The surface this nanobody is modelled to cover lies on bS16, a protein of the small subunit of the bacterial ribosome. It spans one side of a helix, the neighbouring strands and nearby loops. A tryptophan, a tyrosine and an isoleucine sit there among acidic and basic side chains, so a binder meets greasy and charged groups close together.

Target sequence: MSVKIRLKRMGSKKRPFYRMVVADERAPRDGRYIEEIGYYNPLTKDLKLDNEKAQSWIGNGAQPTDTARALLKKSGAIN

Starting nanobody: QVQLQESGGGLVQPGGSLRLSCAASGFTSDTYIESWVRQAPGEGREWVSVITLRGGKTYYVDSVKGRFTIARDNVKNTLYLLMDSLKSDDTAVYYCAKLAREGDGKYTWYWGQGTQVTVSS

Predicted starting complex, target first:
Amino acid sequence: MSVKIRLKRMGSKKRPFYRMVVADERAPRDGRYIEEIGYYNPLTKDLKLDNEKAQSWIGNGAQPTDTARALLKKSGAIN
Amino acid sequence: QVQLQESGGGLVQPGGSLRLSCAASGFTSDTYIESWVRQAPGEGREWVSVITLRGGKTYYVDSVKGRFTIARDNVKNTLYLLMDSLKSDDTAVYYCAKLAREGDGKYTWYWGQGTQVTVSS
């Protein structure tokens, strides 16, 4: 499957903020994405992910990157 | 019962055009992701184009940008893929795939059976 779940940096180096997105594996990291699953603020530890949406994409063959997988485990979307 | 039926595929010469259609019936929930996915022989599935009905965003894989256009007719409940400047690398089975949010909060993918597009000189 050529679709991944990955983090996209939206903030700056001083104030990083991430969206978790579904994107084609060959798309550039700064490129367009298919869908948004949620966000993560590493400074505040605020994590909000739509677990059901993530599970649906994973069941449809999307592969989380290592960093996205760790957050999805933390949110309870996967084991 | 939800049904997706693709049509409009066929054999076309390089540089040619096709319009794919995906007629939908039986949805009781709103779809919010509607997409075209293709699979060439021996390859994995590739999301070619996506339209989000919440927010109105479109997505195209880089290999088709400027050549393909995704469009929707809300009256006919039909999703289209307008394909121009076709290349041999576009040869694949094209599937309509739609994601619906169900009343219980669950997300469900629905798939059509696919339509063959063959680009050959």
């Amino acid at each position: 499957m050529s679709v991944k779940i990955r983090l996209k940096r939206m903030g700056s180096k001083k104030r990083p903020f991430y969206r978790m997105v579904v994107a084609d594996e060959r798309a550039p990291r700064d490129g367009r994405y298919i869908e948004e699953i949620g966000y993560y603020n590493p400074l505040t530890k605020d994590l909000k992910l739509d677990n059901e949406k993530a599970q649906s994409w994973i069941g449809n063959g999307a592969q989380p990157t290592d960093t996205a997988r760790a957050l999805l485990k933390k949110s309870g979307a996967i084991n | 019962q939800v049904q997706l039926q693709e049509s409009g595929g066929g054999l076309v010469q390089p540089g040619g055009s096709l319009r794919l259609s995906c007629a939908a019936s039986g949805f009781t929930s709103d779809t919010y992701i509607e997409s075209w996915v293709r699979q060439a022989p021996g390859e994995g599935r590739e999301w070619v184009s996506v339209i989000t009905l919440r927010g109105g965003k479109t997505y195209y894989v880089d290999s088709v940008k400027g050549r393909f256009t995704i469009a929707r007719d809300n009256v006919k409940n039909t999703l289209y893929l307008l394909m121009d400047s076709l290349k041999s690398d576009d040869t694949a089975v094209y599937y309509c795939a739609k994601l619906a949010r169900e009343g219980d909060g669950k997300y469900t993918w629905y798939w059509g059976q696919g339509t063959q597009v063959t680009v050959s000189s």

All the structures and effects on binding described here are predicted by computer, and none is measured. Residues are numbered sequentially along each chain, without an antibody numbering scheme. The target's helix supplies E52, K53, S56, W57 and N60; its strands supply V3, D24, I34, E35 and E36; and its loops supply M1, R26, R32, Y33 and D50. Every swap is in the binder, and each design is built from and compared with the incumbent, the best design so far. At the outset that is the starting nanobody, which cannot be placed reliably on the target.

The first design combines I33->N in CDR1 with Y59->W in CDR2, the first and second of the nanobody's three binding loops. For binding to the target, the pair is predicted to be detrimental. One swap makes a greasy side chain polar and the other enlarges an aromatic one, but neither version of the binder has a trustworthy pose, so contacts cannot explain the loss. Both swaps are dropped.

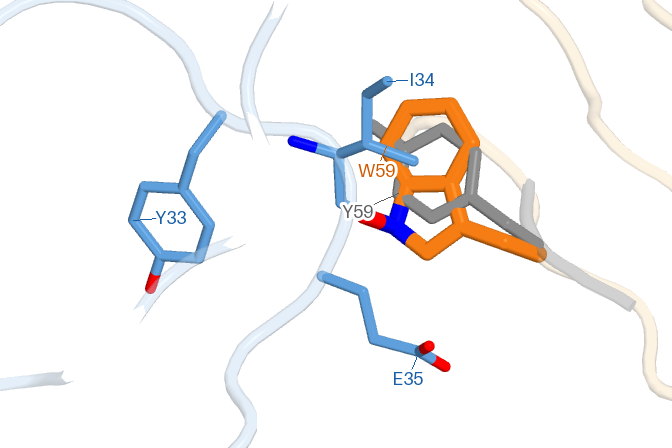
Y59->W near target Y33, I34 and E35, with the old binder laid onto the new pose; in close-ups the old side chain is gray, the new one orange and target residues blue. Each close-up shows one of several predicted models, with close polar atoms joined by dashes; the discussion ignores those that don't recur across predictions.

The next design carries T58->D and Y59->D. What they do, basically, is reduce predicted binding, and the incumbent stays. Adjacent aspartates concentrate negative charge in CDR2 and remove an aromatic ring. That might suit a surface with several acids of its own poorly, though without a dependable pose this is a guess.

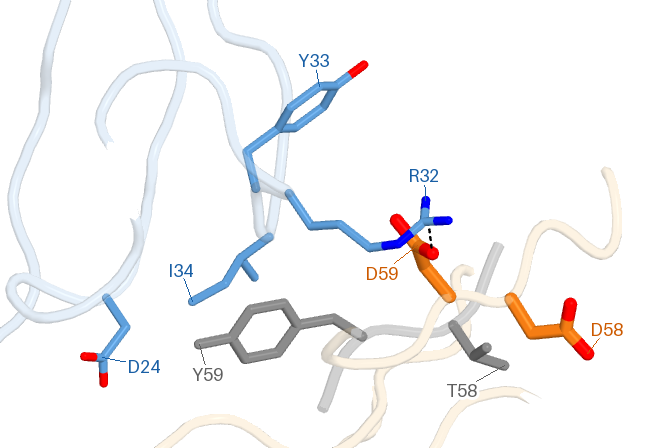
Y59->D and T58->D, shown with target D24, R32, Y33 and I34.

Y59->M, together with W109->I in CDR3, seems to diminish computed affinity. Both swaps trade a flat aromatic side chain for an aliphatic one. The binder's placement remains uncertain, so the cost cannot be traced to a contact, and neither swap is kept.

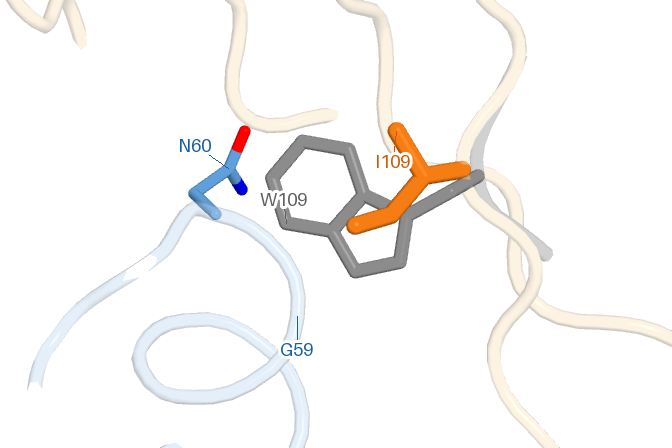
W109->I near target G59 and N60, with the old binder laid onto the new pose.

Pairing Y59->K with Y107->D in CDR3 renders the modelled binder less potent at binding the target. Two tyrosines give way to charged residues, which are generally costlier to bury. There is no reliable pose against which to check that idea, and the design is set aside.

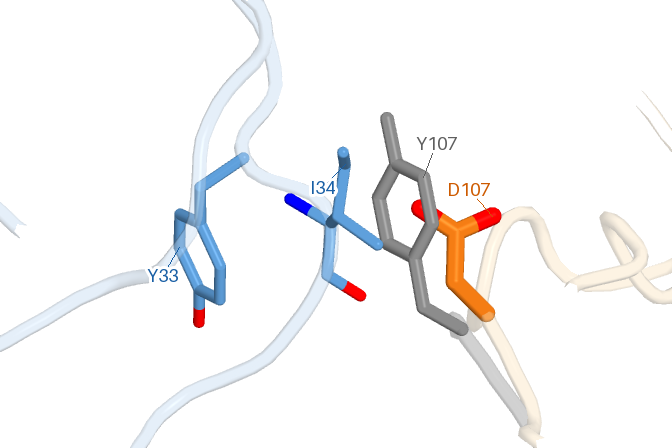
Y107->D near target Y33 and I34, with the old binder overlaid on the new pose.

Y59->M returns alongside K106->H in CDR3, and the combination is expected to be detrimental to binding. Histidine is shorter than lysine and mostly uncharged, but again no settled contacts account for the result. The incumbent stands. Every design replacing Y59 has lost ground, which suggests that this tyrosine is useful, although it has never been swapped alone.

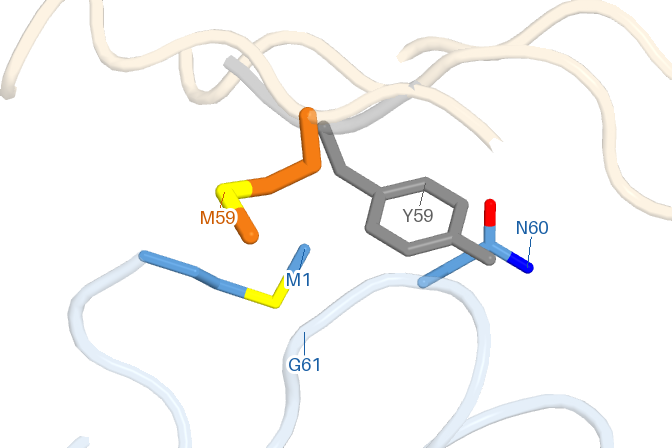
Y59->M near target M1, N60 and G61, with the old binder laid onto the new pose.

What Y32->F in CDR1 and K106->R do, basically, is leave predicted binding about as it was. The design does take up a definable position, in which F32 grazes target E35 and R106 grazes target E52. Both swaps are conservative, preserving a ring and a positive charge respectively, and such faint contacts plausibly add little. The starting nanobody remains the incumbent.

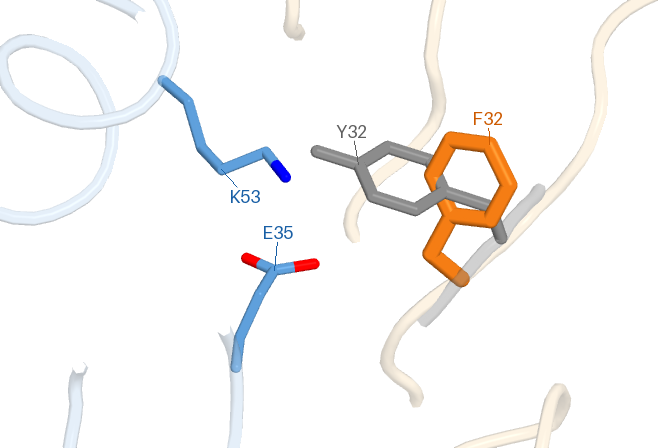
Y32->F, shown with target E35 and K53.

I33->M with T58->F seems to diminish modelled affinity. Each replaces a side chain that branches next to the backbone with a longer hydrophobic one. The pose is unresolved before and after, leaving the reason unknown, and both swaps are discarded.

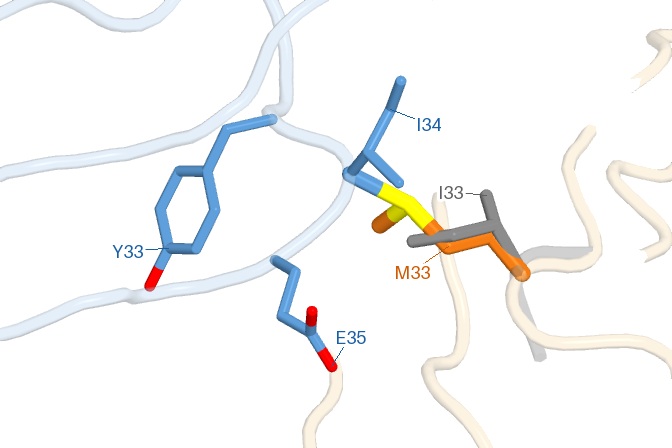
I33->M near target Y33, I34 and E35, with the old binder overlaid on the new pose.

K57->Y in CDR2 and W109->F are predicted to render the binder more potent at binding the target. Where the incumbent has no clear placement, this design has one: binder Y57 hydrogen-bonds to the backbone of target Y33, and F109 rests against target W57 and N60. The smaller ring may fit the helix better than tryptophan, while the tyrosine may fasten CDR2 to a separate part of the site. The credit cannot be divided, and both swaps pass into the new incumbent.

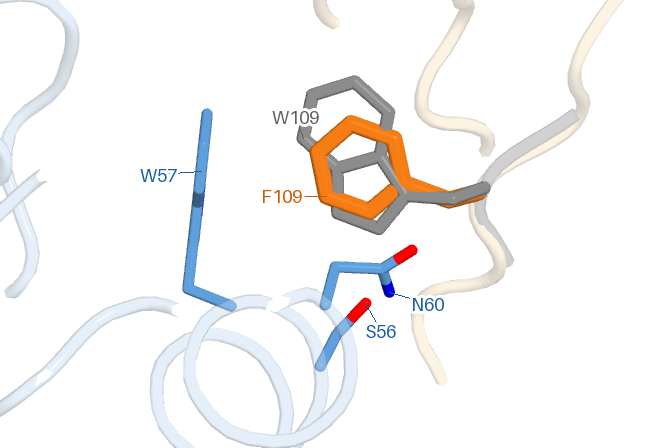
W109->F, shown with target S56, W57 and N60.

For binding to the target, Y32->R with Y57->M is computed to be detrimental. Binder Y32 has no lasting contact in the incumbent, whereas Y57 bonds to the backbone of target Y33. Methionine lacks the hydroxyl for that bond, which may be why the pose becomes uncertain, though the new arginine could also contribute. Neither is retained.

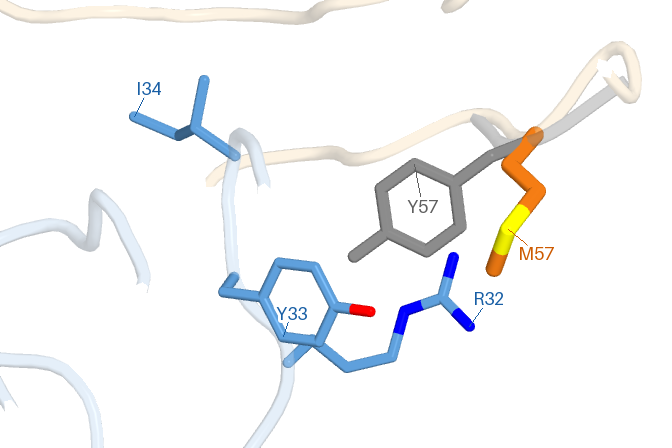
Y57->M near target R32, Y33 and I34, with the variant laid onto the earlier design's pose.

What Y57->G and T108->V in CDR3 do, basically, is reduce expected binding. Glycine removes the side chain that reaches the backbone of target Y33 and makes the loop more flexible. Valine keeps roughly the shape of T108, which only brushes target S56, but lacks its hydroxyl. The design has no dependable pose, and the incumbent is unchanged.

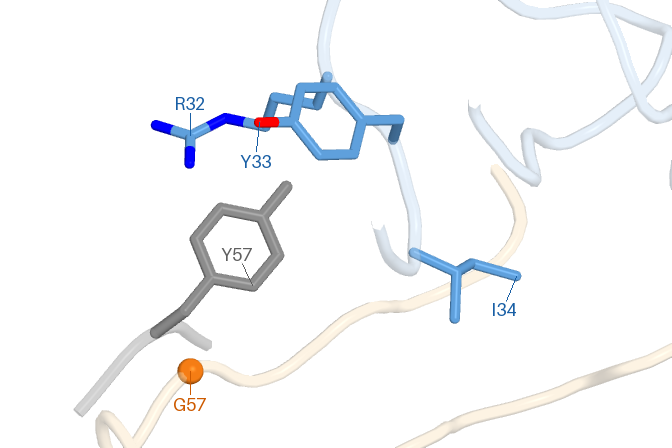
Y57->G, shown with target R32, Y33 and I34.

I33->Y combined with F109->N seems to diminish predicted affinity sharply. In the incumbent, I33 lies against target E35, and F109 against target W57 and N60; after the swaps, the binder cannot be placed with confidence. Tyrosine may be too bulky for the isoleucine's space, and a small polar asparagine is probably a poor substitute for a ring lying on tryptophan. Both are rejected.

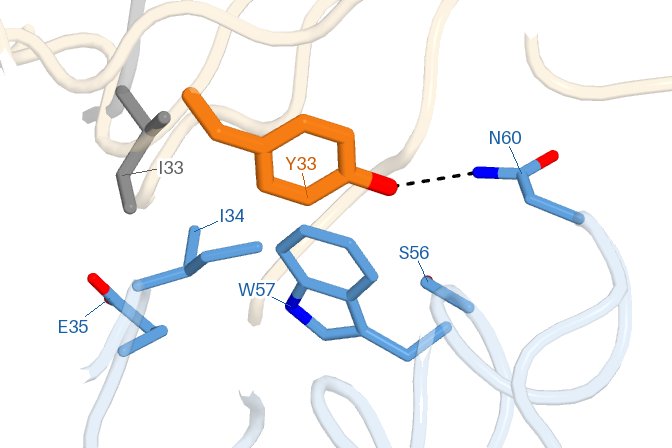
I33->Y, shown with target I34, E35, S56, W57 and N60.

Y57->S with T108->V renders the binder less potent in the predictions, so the incumbent holds. The pose is again uncertain, and with it the bond to target Y33 and the light touch on target S56. Serine has a hydroxyl but far less reach than tyrosine. Methionine, glycine and serine at binder position 57 all appear in weaker designs, consistent with a need for both ring and hydroxyl, although each comes with a second swap.

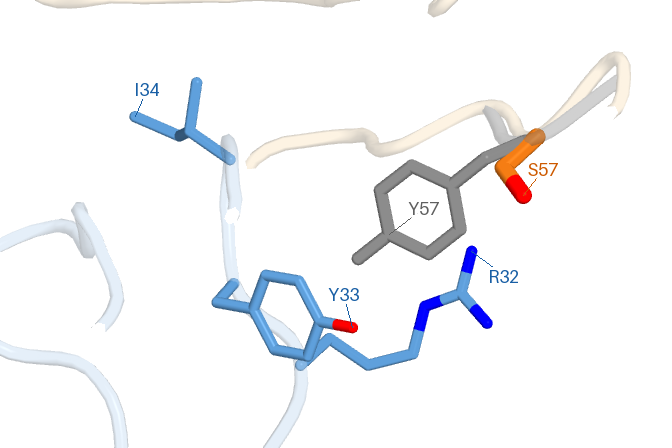
Y57->S near target R32, Y33 and I34, with the variant laid onto the earlier design's pose.

For binding to the target, E34->M in CDR1 with T52->R in CDR2 is predicted to be beneficial. Binder position 34 makes no steady contact before or after. R52, unlike the threonine, skims target Y33, I34, E35 and E36. Elsewhere, L99 now packs against target W57, and F109 against target S56. Removing an acid and adding a base may suit the acidic strand and let CDR3 settle onto the helix, though neither swap is tested separately. This design becomes the incumbent.

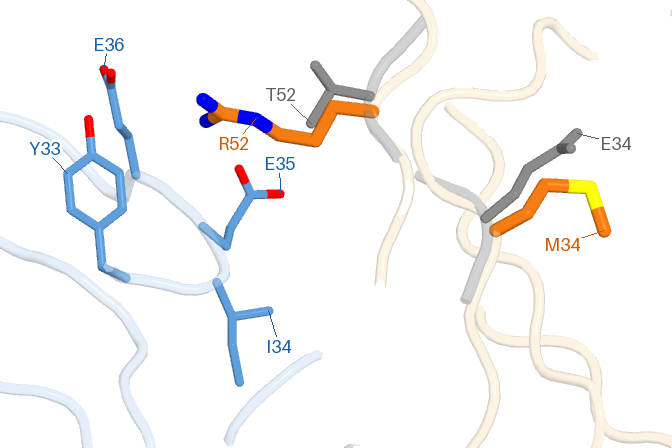
T52->R and E34->M, shown with target Y33, I34, E35 and E36.

What R52->S and L99->K in CDR3 do, basically, is reduce computed binding by a large margin. Serine gives up the arginine's charge and its reach along the target's strand, while lysine puts a charge where leucine meets target W57. Either could explain why no reliable pose remains, with the cost of burying lysine a plausible suspect. The incumbent keeps R52 and L99.

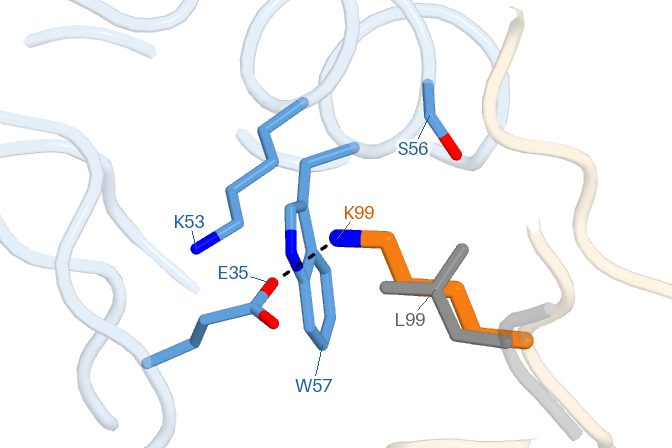
L99->K, shown with target E35, K53, S56 and W57.

Y32->W with G55->D in CDR2 seems to enhance predicted affinity greatly. In the incumbent, Y32 has come to hydrogen-bond with and lean on both target E35 and K53. W32 keeps the bond to E35 and the packing on K53. D55, like the glycine, has no steady partner, while binder framework residue E46 gains contact with target M1. The broader ring may cover the lysine's hydrocarbon stem better, and aspartate may steady CDR2, but the contacts alone do not explain so large a gain. Both swaps are carried into the new incumbent.

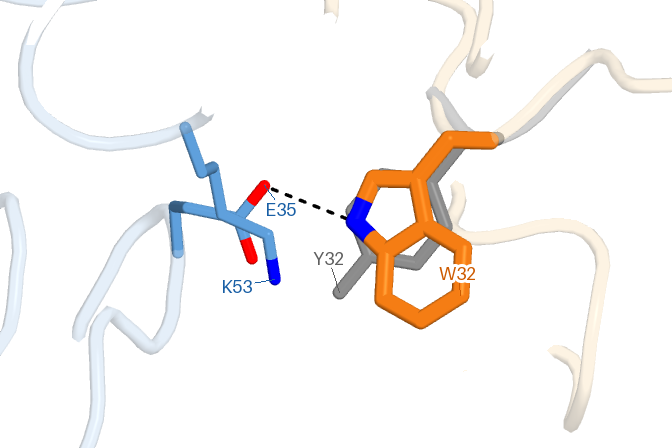
Y32->W, shown with target E35 and K53.

K106->T and Y107->Q are expected to render the binder far less potent at binding the target. K106 merely grazes target E52. Y107, however, hydrogen-bonds to target D50, lies across target D50, E52 and K53, and bonds through its backbone to target S56. Glutamine can form hydrogen bonds but offers no aromatic face, so losing the tyrosine is the likelier reason the pose is no longer clear. Neither swap is kept.

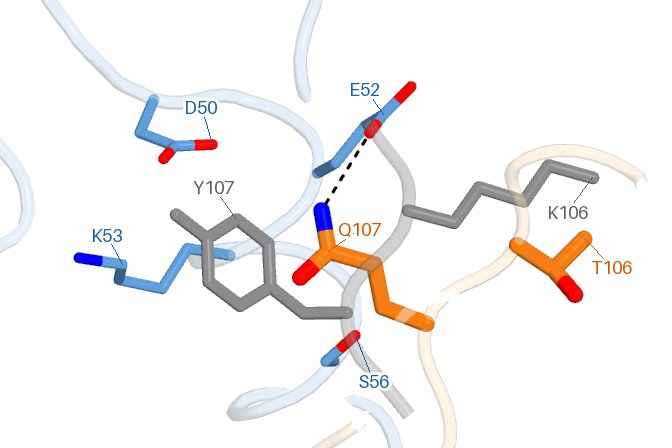
Y107->Q and K106->T, shown with target D50, E52, K53 and S56.

For modelled binding, T31->I with I33->R, both in CDR1, is strongly detrimental. Binder position 31 has no steady contact either way. I33, which in this incumbent rests on target W57, becomes an arginine that packs against target E35 and forms a salt bridge with it. Meanwhile W32 loses its packing on target K53, E46 on target M1, and Y57 on target Y33. The new charge pair apparently comes at the expense of the wider fit, and the incumbent stays.

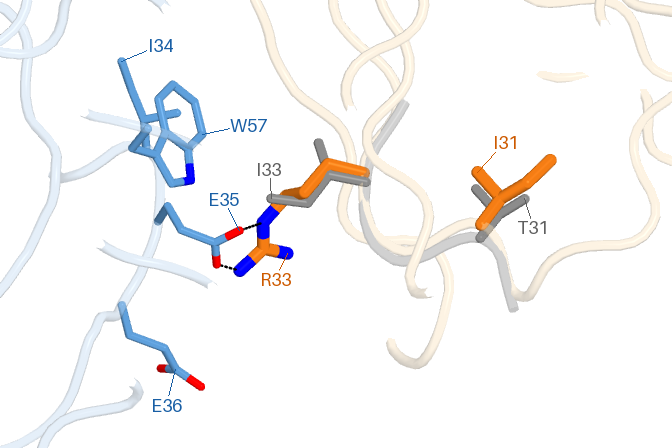
I33->R and T31->I, shown with target I34, E35, E36 and W57.

What I33->R does in the company of T108->V, basically, is reduce predicted binding steeply. R33 again forgoes target W57 to pack and pair with target E35, and it also bonds to the backbone of target I34. V108 brushes target S56 as threonine does, and binder R45 gains a bond to the backbone of target N60. Yet W32 loses its hold on target E35 and K53, and E46 leaves target M1. Similar losses with different partner swaps point to the arginine, which may compete with W32 for the same glutamate. The design is dropped.

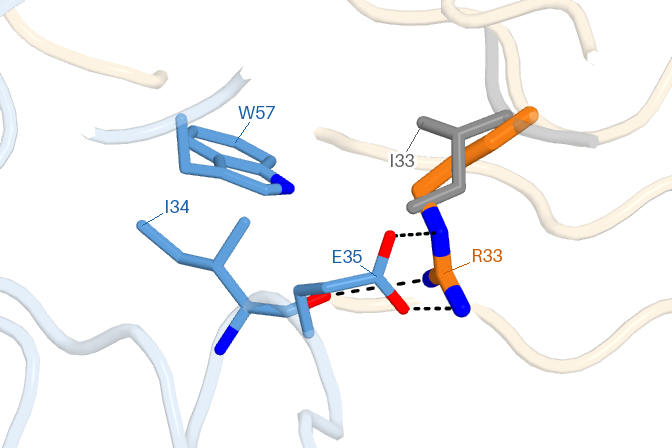
I33->R, shown with target I34, E35 and W57.

The best design overall is therefore the incumbent carrying Y32->W, E34->M, T52->R, G55->D, K57->Y and W109->F. It is predicted to bind far better than the starting nanobody, with moderate confidence in the modelled interface.

Final nanobody: QVQLQESGGGLVQPGGSLRLSCAASGFTSDTWIMSWVRQAPGEGREWVSVIRLRDGYTYYVDSVKGRFTIARDNVKNTLYLLMDSLKSDDTAVYYCAKLAREGDGKYTFYWGQGTQVTVSS

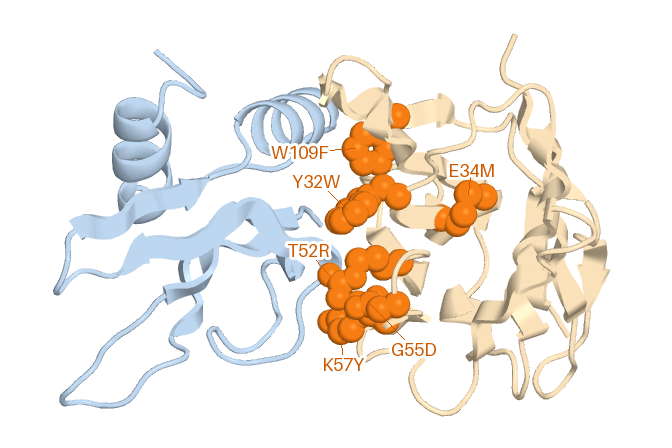
The whole final complex, with the target pale blue, the binder pale orange and the side chains that differ from the start as orange spheres.

The predictions favor a binder that surrounds target W57 with hydrophobic side chains: I33, L99, F109 and framework W47, which also lies on target I34. Around that core they favor aromatic residues that can also form hydrogen bonds. W32 links target E35 and K53, Y107 spans target D50 and the nearby helix, and framework W111 bonds to target N60. In CDR2, Y57 rests on target R32 and Y33 and bonds to the latter's backbone, Y59 covers target Y33 and I34, and the backbone of T58 bonds to target R32. Complementary charges complete the interface, with R52 pairing with target E36 and E46 with target R26, despite the like charge of target D24 nearby. M34 and D55 accompany gains, but their own contributions are unknown.

Since every design changes two residues, the cautions about single positions are inferences. The predictions disfavor removing the rings at binder positions 57, 59, 107 and 109, putting a charge at 99, and exchanging the isoleucine at 33 for something longer, bulkier or more polar. On this surface, they favor keeping the existing packing over adding a salt bridge that disturbs it.